Engineer: The target is a eukaryotic version of the DNA-binding protein HU. The site is a largely hydrophobic helical surface, bordered by acidic residues, a loop and a strand. The binder is a 75-residue minibinder.

Target: MDLQTISKKQLVAEVAQTVEMTQKDAGAVIDEFIRLIGKYLSENKEVSIPKFGLFHNSLRGARTMKNLKTGQMYTASPVYVPILRFYDGIKEEINQSLKPEQPQ

Starting binder: MMMSSLSGGDRRKREAIARAKSAVRPFLDYRRRRSRRRSSRRRGTTDTTTDDRAAVAAVFSAVDALIEAVILSSS

Predicted complex (target, then binder):
């Protein structure tokens, strides 16, 4: 099975067709949705989409490390890492569609 | 099952699509108003913060309705 990448443009076209609206209007909604996810994550808020997943940050804590050139200890700065955690409904949908066969 | 509720399933899909269209309209109207203000020399002087908050709520309501419509359309 060859891997295929679906572009945002293709996704917008499919949403527009399904909901019977123009691609311009569907694109505007999708663009704003993406922007809002970024906005809320920057405010350290979570975005939960039922039956899909949870957008949230994971904080990688400060860690004591050693400078290999000088031998001195220092603290690596903490950093937020954006995460999408898929809900179980997505796993069910994927396996329902792909229907992997189990060997005997 | 799906076969026994084919007509009912189609009605639910059409209703979900209609709800999605209705939920999307306030955001689209806001977007057109904002675009016109930025292009016009007669740009209003009022603060748009409250209008922007209403537009955000409209987007999430629209996304919820779109997800429902897409789920009902994929069977």
């Amino acid at each position: 099975m060859d891997l295929q990448t679906i572009s945002k443009k293709q996704l917008v076209a499919e949403v527009a067709q399904t909901v019977e609206m123009t691609q311009k209007d569907a694109g505007a909604v999708i663009d704003e949705f993406i922007r809002l996810i970024g906005k809320y994550l920057s405010e350290n808020k979570e975005v939960s989409i039922p039956k899909f997943g949870l957008f949230h940050n994971s904080l990688r804590g400060a860690r004591t490390m050693k400078n290999l050139k000088t031998g001195q200890m220092y603290t690596a700065s903490p950093v937020y890492v954006p995460i999408l955690r898929f809900y179980d409904g997505i796993k069910e949908e994927i396996n329902q569609s792909l229907k992997p066969e189990q060997p005997q | 099952m799906m076969m026994s509720s084919l007509s009912g399933g189609d009605r639910r899909k059409r209703e979900a699509i209609a709800r999605a269209k209705s939920a999307v309209r306030p955001f689209l109207d806001y977007r057109r108003r904002r675009s016109r203000r930025r292009s016009s020399r007669r740009r209003g002087t009022t603060d748009t913060t409250t209008d922007d908050r209403a537009a955000v709520a409209a987007v999430f309501s629209a996304v919820d309705a779109l997800i429902e419509a897409v789920i009902l359309s994929s069977s």

Analyst: Every structure and outcome here is a computational prediction, not a measurement.

Engineer: What do the binder mutations L28I and L66E do?

Analyst: The design ranks lower. Leu28 in helix 1 originally touches target Asp25, and Leu66 in helix 2 meets target Val19. The variant has no reliable pose, though a charge beside valine is plausibly costly.

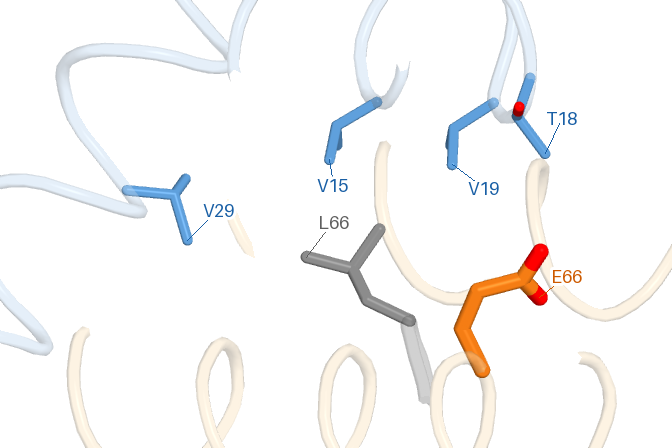
L66E overlaid on the earlier pose near Val15, Thr18, Val19 and Val29, with the old side chain gray, the new one orange and target residues blue. Only one of the repeated predictions is pictured each time, with dashes for its possible hydrogen bonds; the text counts only contacts that most of the models share.

Engineer: How about R31L with V56L?

Analyst: Predicted affinity decreases. In the incumbent, Arg31 rests against target Ala28, and Val56 against target Leu36 and Tyr40. The new placement is uncertain, so contacts cannot explain the loss.

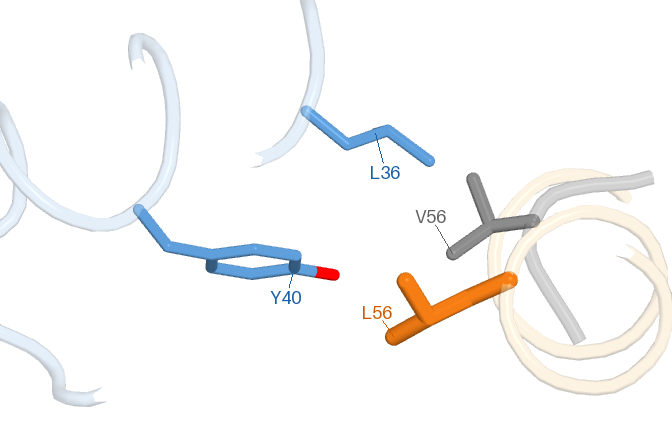
V56L beside target Leu36 and Tyr40.

Engineer: And R31F with L66K?

Analyst: The modelled interaction gets weaker, again without a dependable pose. The contacts at stake are with target Ala28 and Val19. Both charges tried at binder position 66 accompany losses, suggesting a hydrophobic preference, but neither comes alone.

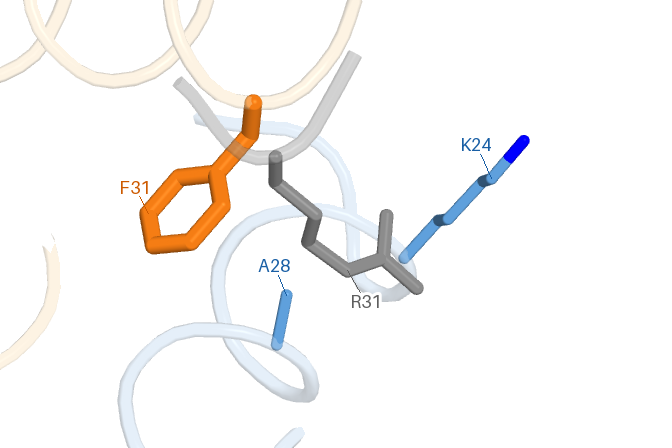
R31F overlaid on the earlier pose near target Lys24 and Ala28.

Engineer: What happens with I17K and V59T?

Analyst: This design ranks higher and becomes the incumbent. In helix 1, Lys17 trades isoleucine's contact with target Val19 for a salt bridge to target Glu20. In helix 2, Thr59 keeps target Glu32 and Leu36 but loses Phe33, while binder Leu66 gains target Val29. The charge pairing may help, though the mutations' effects cannot be separated.

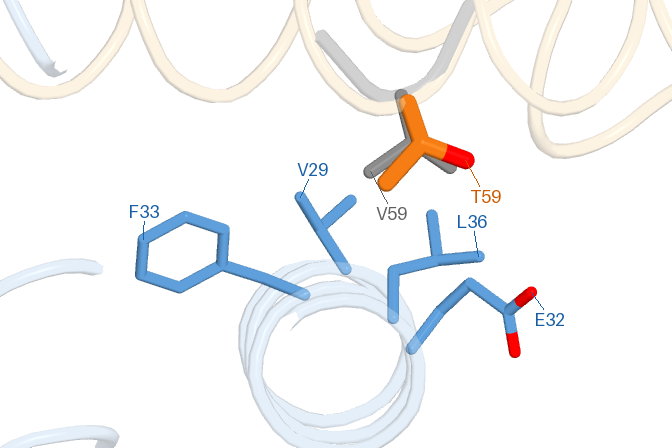
V59T among target Val29, Glu32, Phe33 and Leu36.

Engineer: What about F60L and E68D, in helix 2?

Analyst: Predicted affinity is much lower. Phe60 nestles among target Phe33, Leu36, Tyr40, Val47 and Ile49, whereas leucine holds no consistent contact. Asp68 turns a glancing contact with target Lys51 into a salt bridge, which apparently cannot replace the ring's packing.

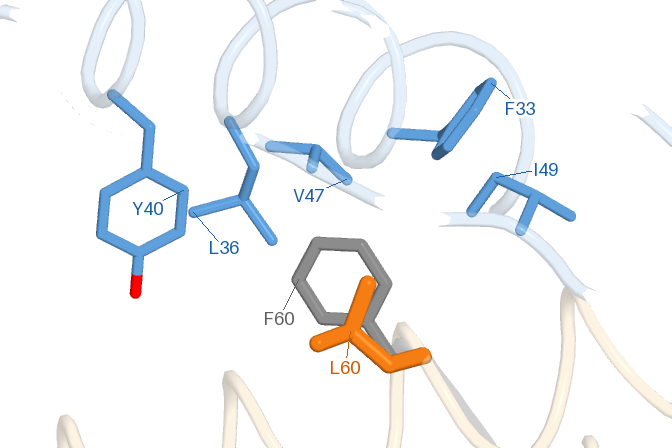
F60L with target Phe33, Leu36, Tyr40, Val47 and Ile49.

Engineer: And K17L with D64A?

Analyst: The design ranks far lower. Leu17 touches target Thr18 and Val19 but gives up the Glu20 salt bridge. Ala64 loses aspartate's faint contact with target Pro50, and binder Leu66 gains target Val15. This supports the idea that charge serves better than hydrophobic packing at binder position 17.

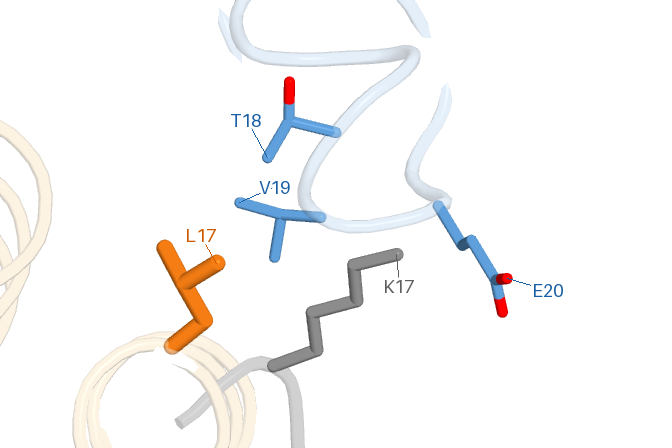
K17L near target Thr18, Val19 and Glu20.

Engineer: How do L28K and R31V fare?

Analyst: The modelled interaction gets much weaker. These replace helix 1's contacts with target Asp25 and Ala28. Lysine could in principle pair with that aspartate, but no trustworthy pose emerges to show it.

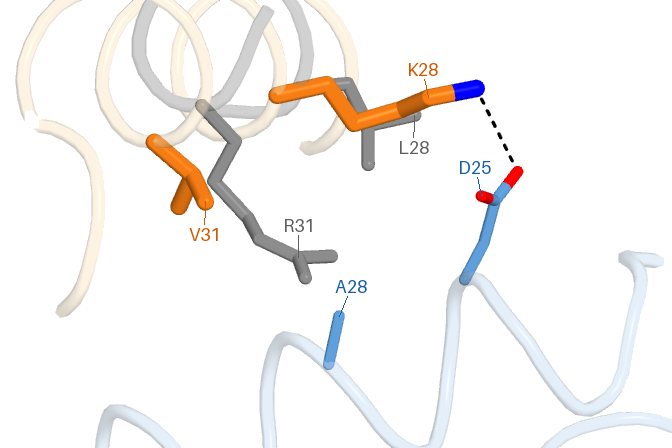
L28K and R31V with target Asp25 and Ala28.

Engineer: What about K21Y with A62M?

Analyst: Predicted affinity decreases sharply. Lys21 in helix 1 lies against target Val19 and bridges to Glu20, while Ala62 in helix 2 meets target Val29. Lost charge or crowding could be responsible, but the variant's pose is unresolved.

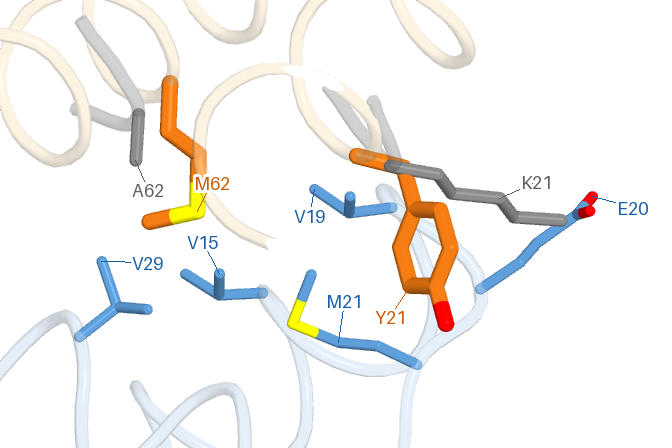
K21Y and A62M near target Val19, Glu20, Met21 and Val29.

Engineer: And I67M with V70I?

Analyst: Predicted affinity increases, making this the incumbent. In helix 2, Met67 settles against target Ile49, which isoleucine only grazed. Ile70 keeps valine's contact with target Thr18 and adds Val15. Longer hydrophobic side chains probably fill these spaces better, even though binder Arg34 now approaches the similarly charged target Arg35.

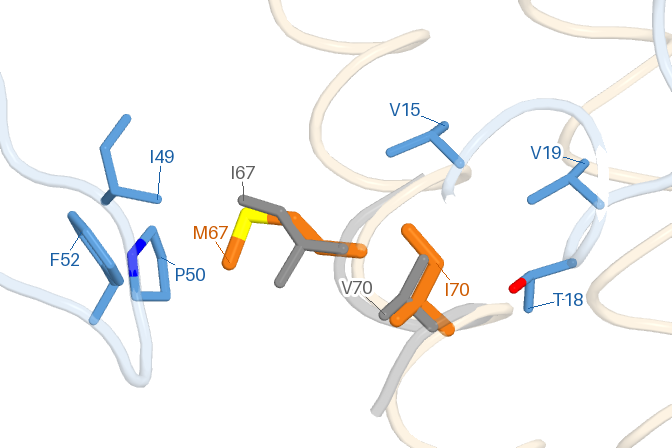
V70I and I67M near target Val15, Thr18, Val19 and Ile49.

Engineer: What do F60Y and V63L do?

Analyst: They rank far lower, with no reliable placement. Phe60 and Val63 both contact target Phe33 in the incumbent. An added hydroxyl or extra bulk may fit this hydrophobic patch poorly.

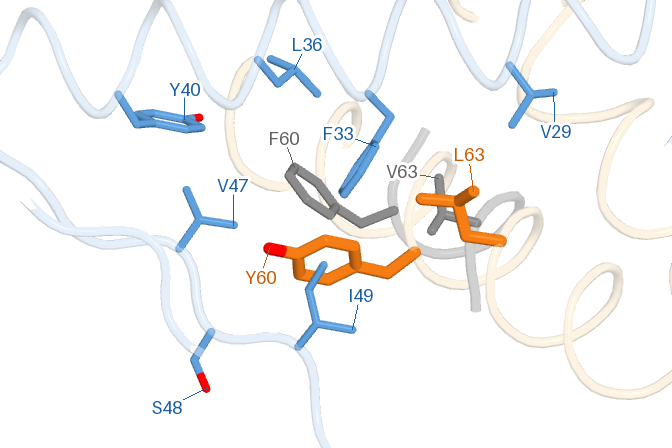
F60Y and V63L near target Phe33, Leu36, Val47 and Ile49.

Engineer: How about F27M and L28A, in helix 1?

Analyst: The modelled interaction gets considerably weaker. Met27 retains phenylalanine's partners, target Ala28, Val29 and Glu32. Binder Ala28 loses leucine's contact with target Asp25, which binder Val24 picks up. Both replacements are smaller, so thinner packing is a reasonable guess.

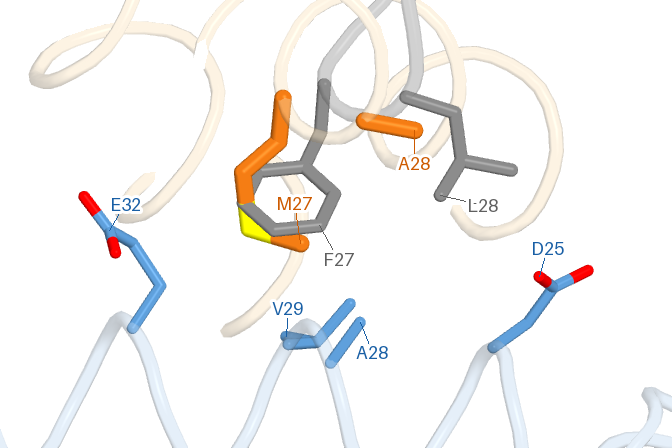
F27M and L28A with target Asp25, Ala28, Val29 and Glu32.

Engineer: And F27Y with V56T?

Analyst: Predicted affinity is far lower. Both residues keep their partners: target Ala28, Val29 and Glu32 for Tyr27, and target Leu36 and Tyr40 for Thr56. Elsewhere, binder Ala62 loses target Val29, binder Ile70 loses target Thr18, and the two arginines separate. The added hydroxyls may disturb the fit, but the contacts give no clear cause.

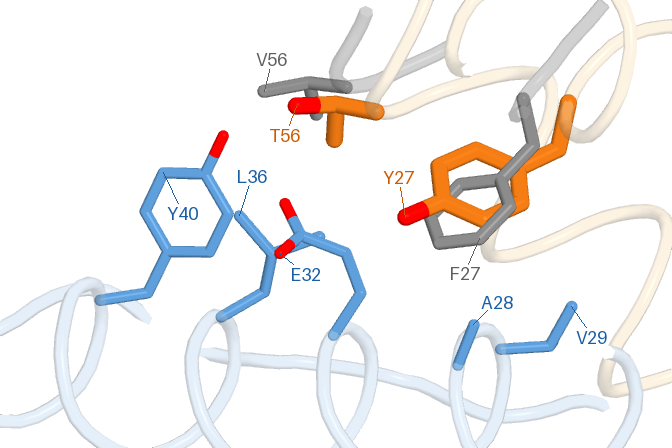
F27Y and V56T with target Ala28, Val29, Glu32, Leu36 and Tyr40.

Engineer: What if F27Y comes with S73Q?

Analyst: That also ranks much lower. Tyr27 keeps the same partners, Gln73 in helix 2 firms up serine's faint contact with target Thr18, and binder Thr59 regains target Phe33. Binder Ala62 again loses target Val29. Tyrosine is the shared suspect, although it never appears alone.

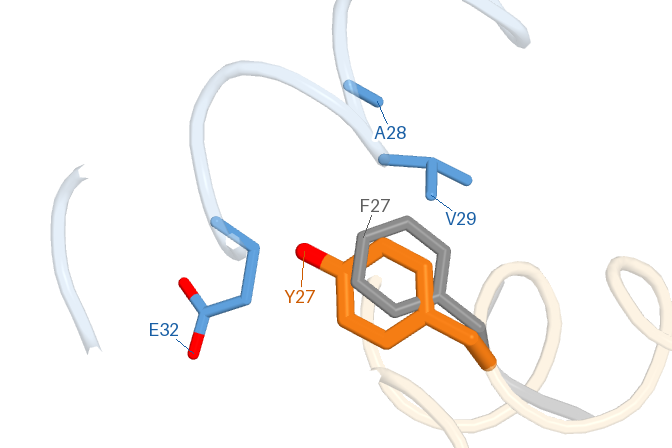
F27Y beside target Ala28, Val29 and Glu32.

Engineer: And K21R with A55L?

Analyst: The modelled interaction gets stronger, and both mutations enter the incumbent. Lys21 contacted target Glu20 through packing, a salt bridge and a backbone hydrogen bond. Arg21 instead hydrogen-bonds to the backbone of target Val19. Leu55 in helix 2 brushes target Glu32, where alanine had no stable contact. Binder Thr59 gains target Phe33, and binder Arg38 nears target Arg35. Arginine's reach may suit the backbone, but the contacts do not clearly explain the gain.

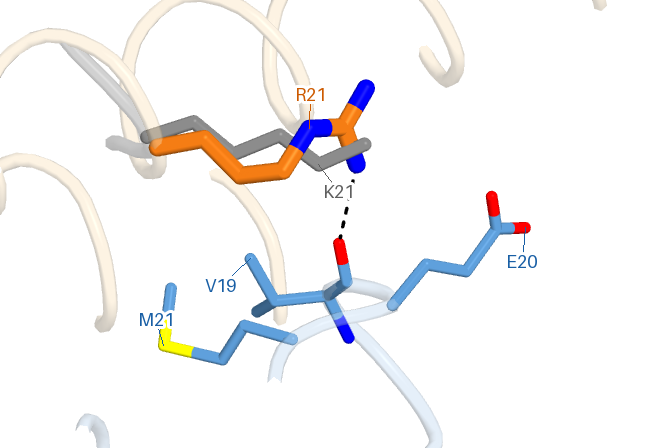
K21R near target Val19, Glu20 and Met21.

Engineer: What about T46R and S61A?

Analyst: Predicted affinity is essentially unchanged, so the incumbent stays. Neither helix 2 position contacts the target consistently, before or after, which probably explains the indifference.

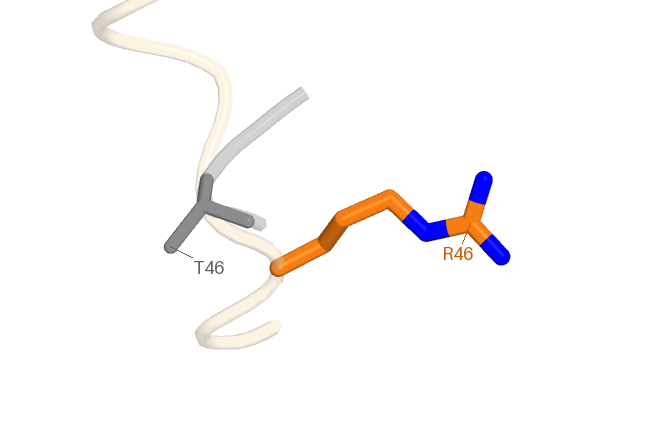
T46R with the old binder overlaid on the new pose, and no target residue close enough to draw.

Engineer: And S35R with V56A?

Analyst: The design ranks about the same, and neither mutation is kept. Binder position 35, in helix 1, makes no lasting contact either way. Ala56 touches target Leu36 just as valine does, so a small side chain seems sufficient there.

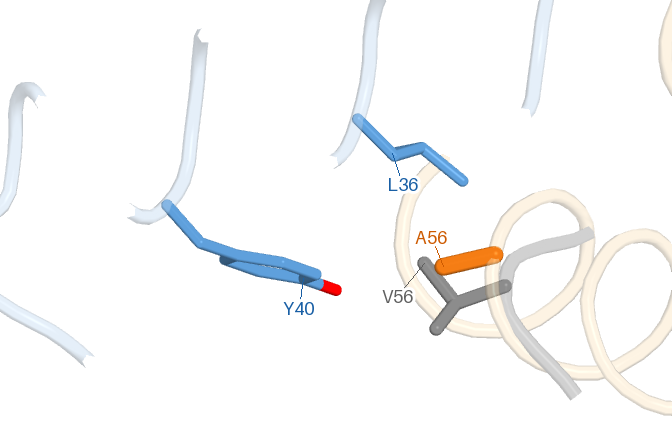
V56A beside target Leu36 and Tyr40.

Engineer: Which design is best overall?

Analyst: The one carrying I17K, K21R, A55L, V59T, I67M and V70I. It ranks far higher than the start, with a confidently predicted interface.

Final binder: MMMSSLSGGDRRKREAKARARSAVRPFLDYRRRRSRRRSSRRRGTTDTTTDDRALVAATFSAVDALMEAIILSSS

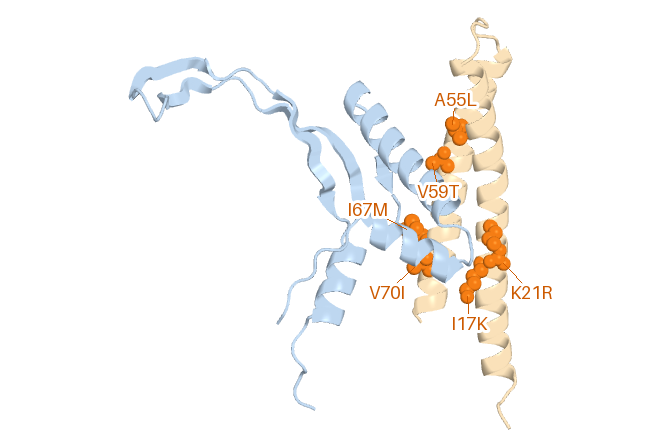
The final complex, with the target pale blue, the binder pale orange and side chains changed from the start as orange spheres.

Engineer: What does this target want from a binder?

Analyst: The predictions favor a hydrophobic center with basic residues at its edge, although paired mutations leave individual contributions uncertain. Binder Phe60 covers target Phe33, Leu36, Val47 and Ile49, flanked by binder Val63 and Thr59. Binder Phe27 covers target Ala28, Val29 and Glu32. Binder Val24, Ala62 and Leu66 surround target Val29, while Ile70 reaches target Val15. At the edge, binder Lys17 pairs with target Glu20, binder Arg34 with target Glu32, and binder Arg21 bonds to the target's backbone at Val19.

On the binder, they favor keeping Leu28 and Arg31, with valine or alanine at 56. They argue against replacing either phenylalanine, even with tyrosine, putting charge at 66, enlarging 62 or 63, or giving up the basic side chains at 17 and 21.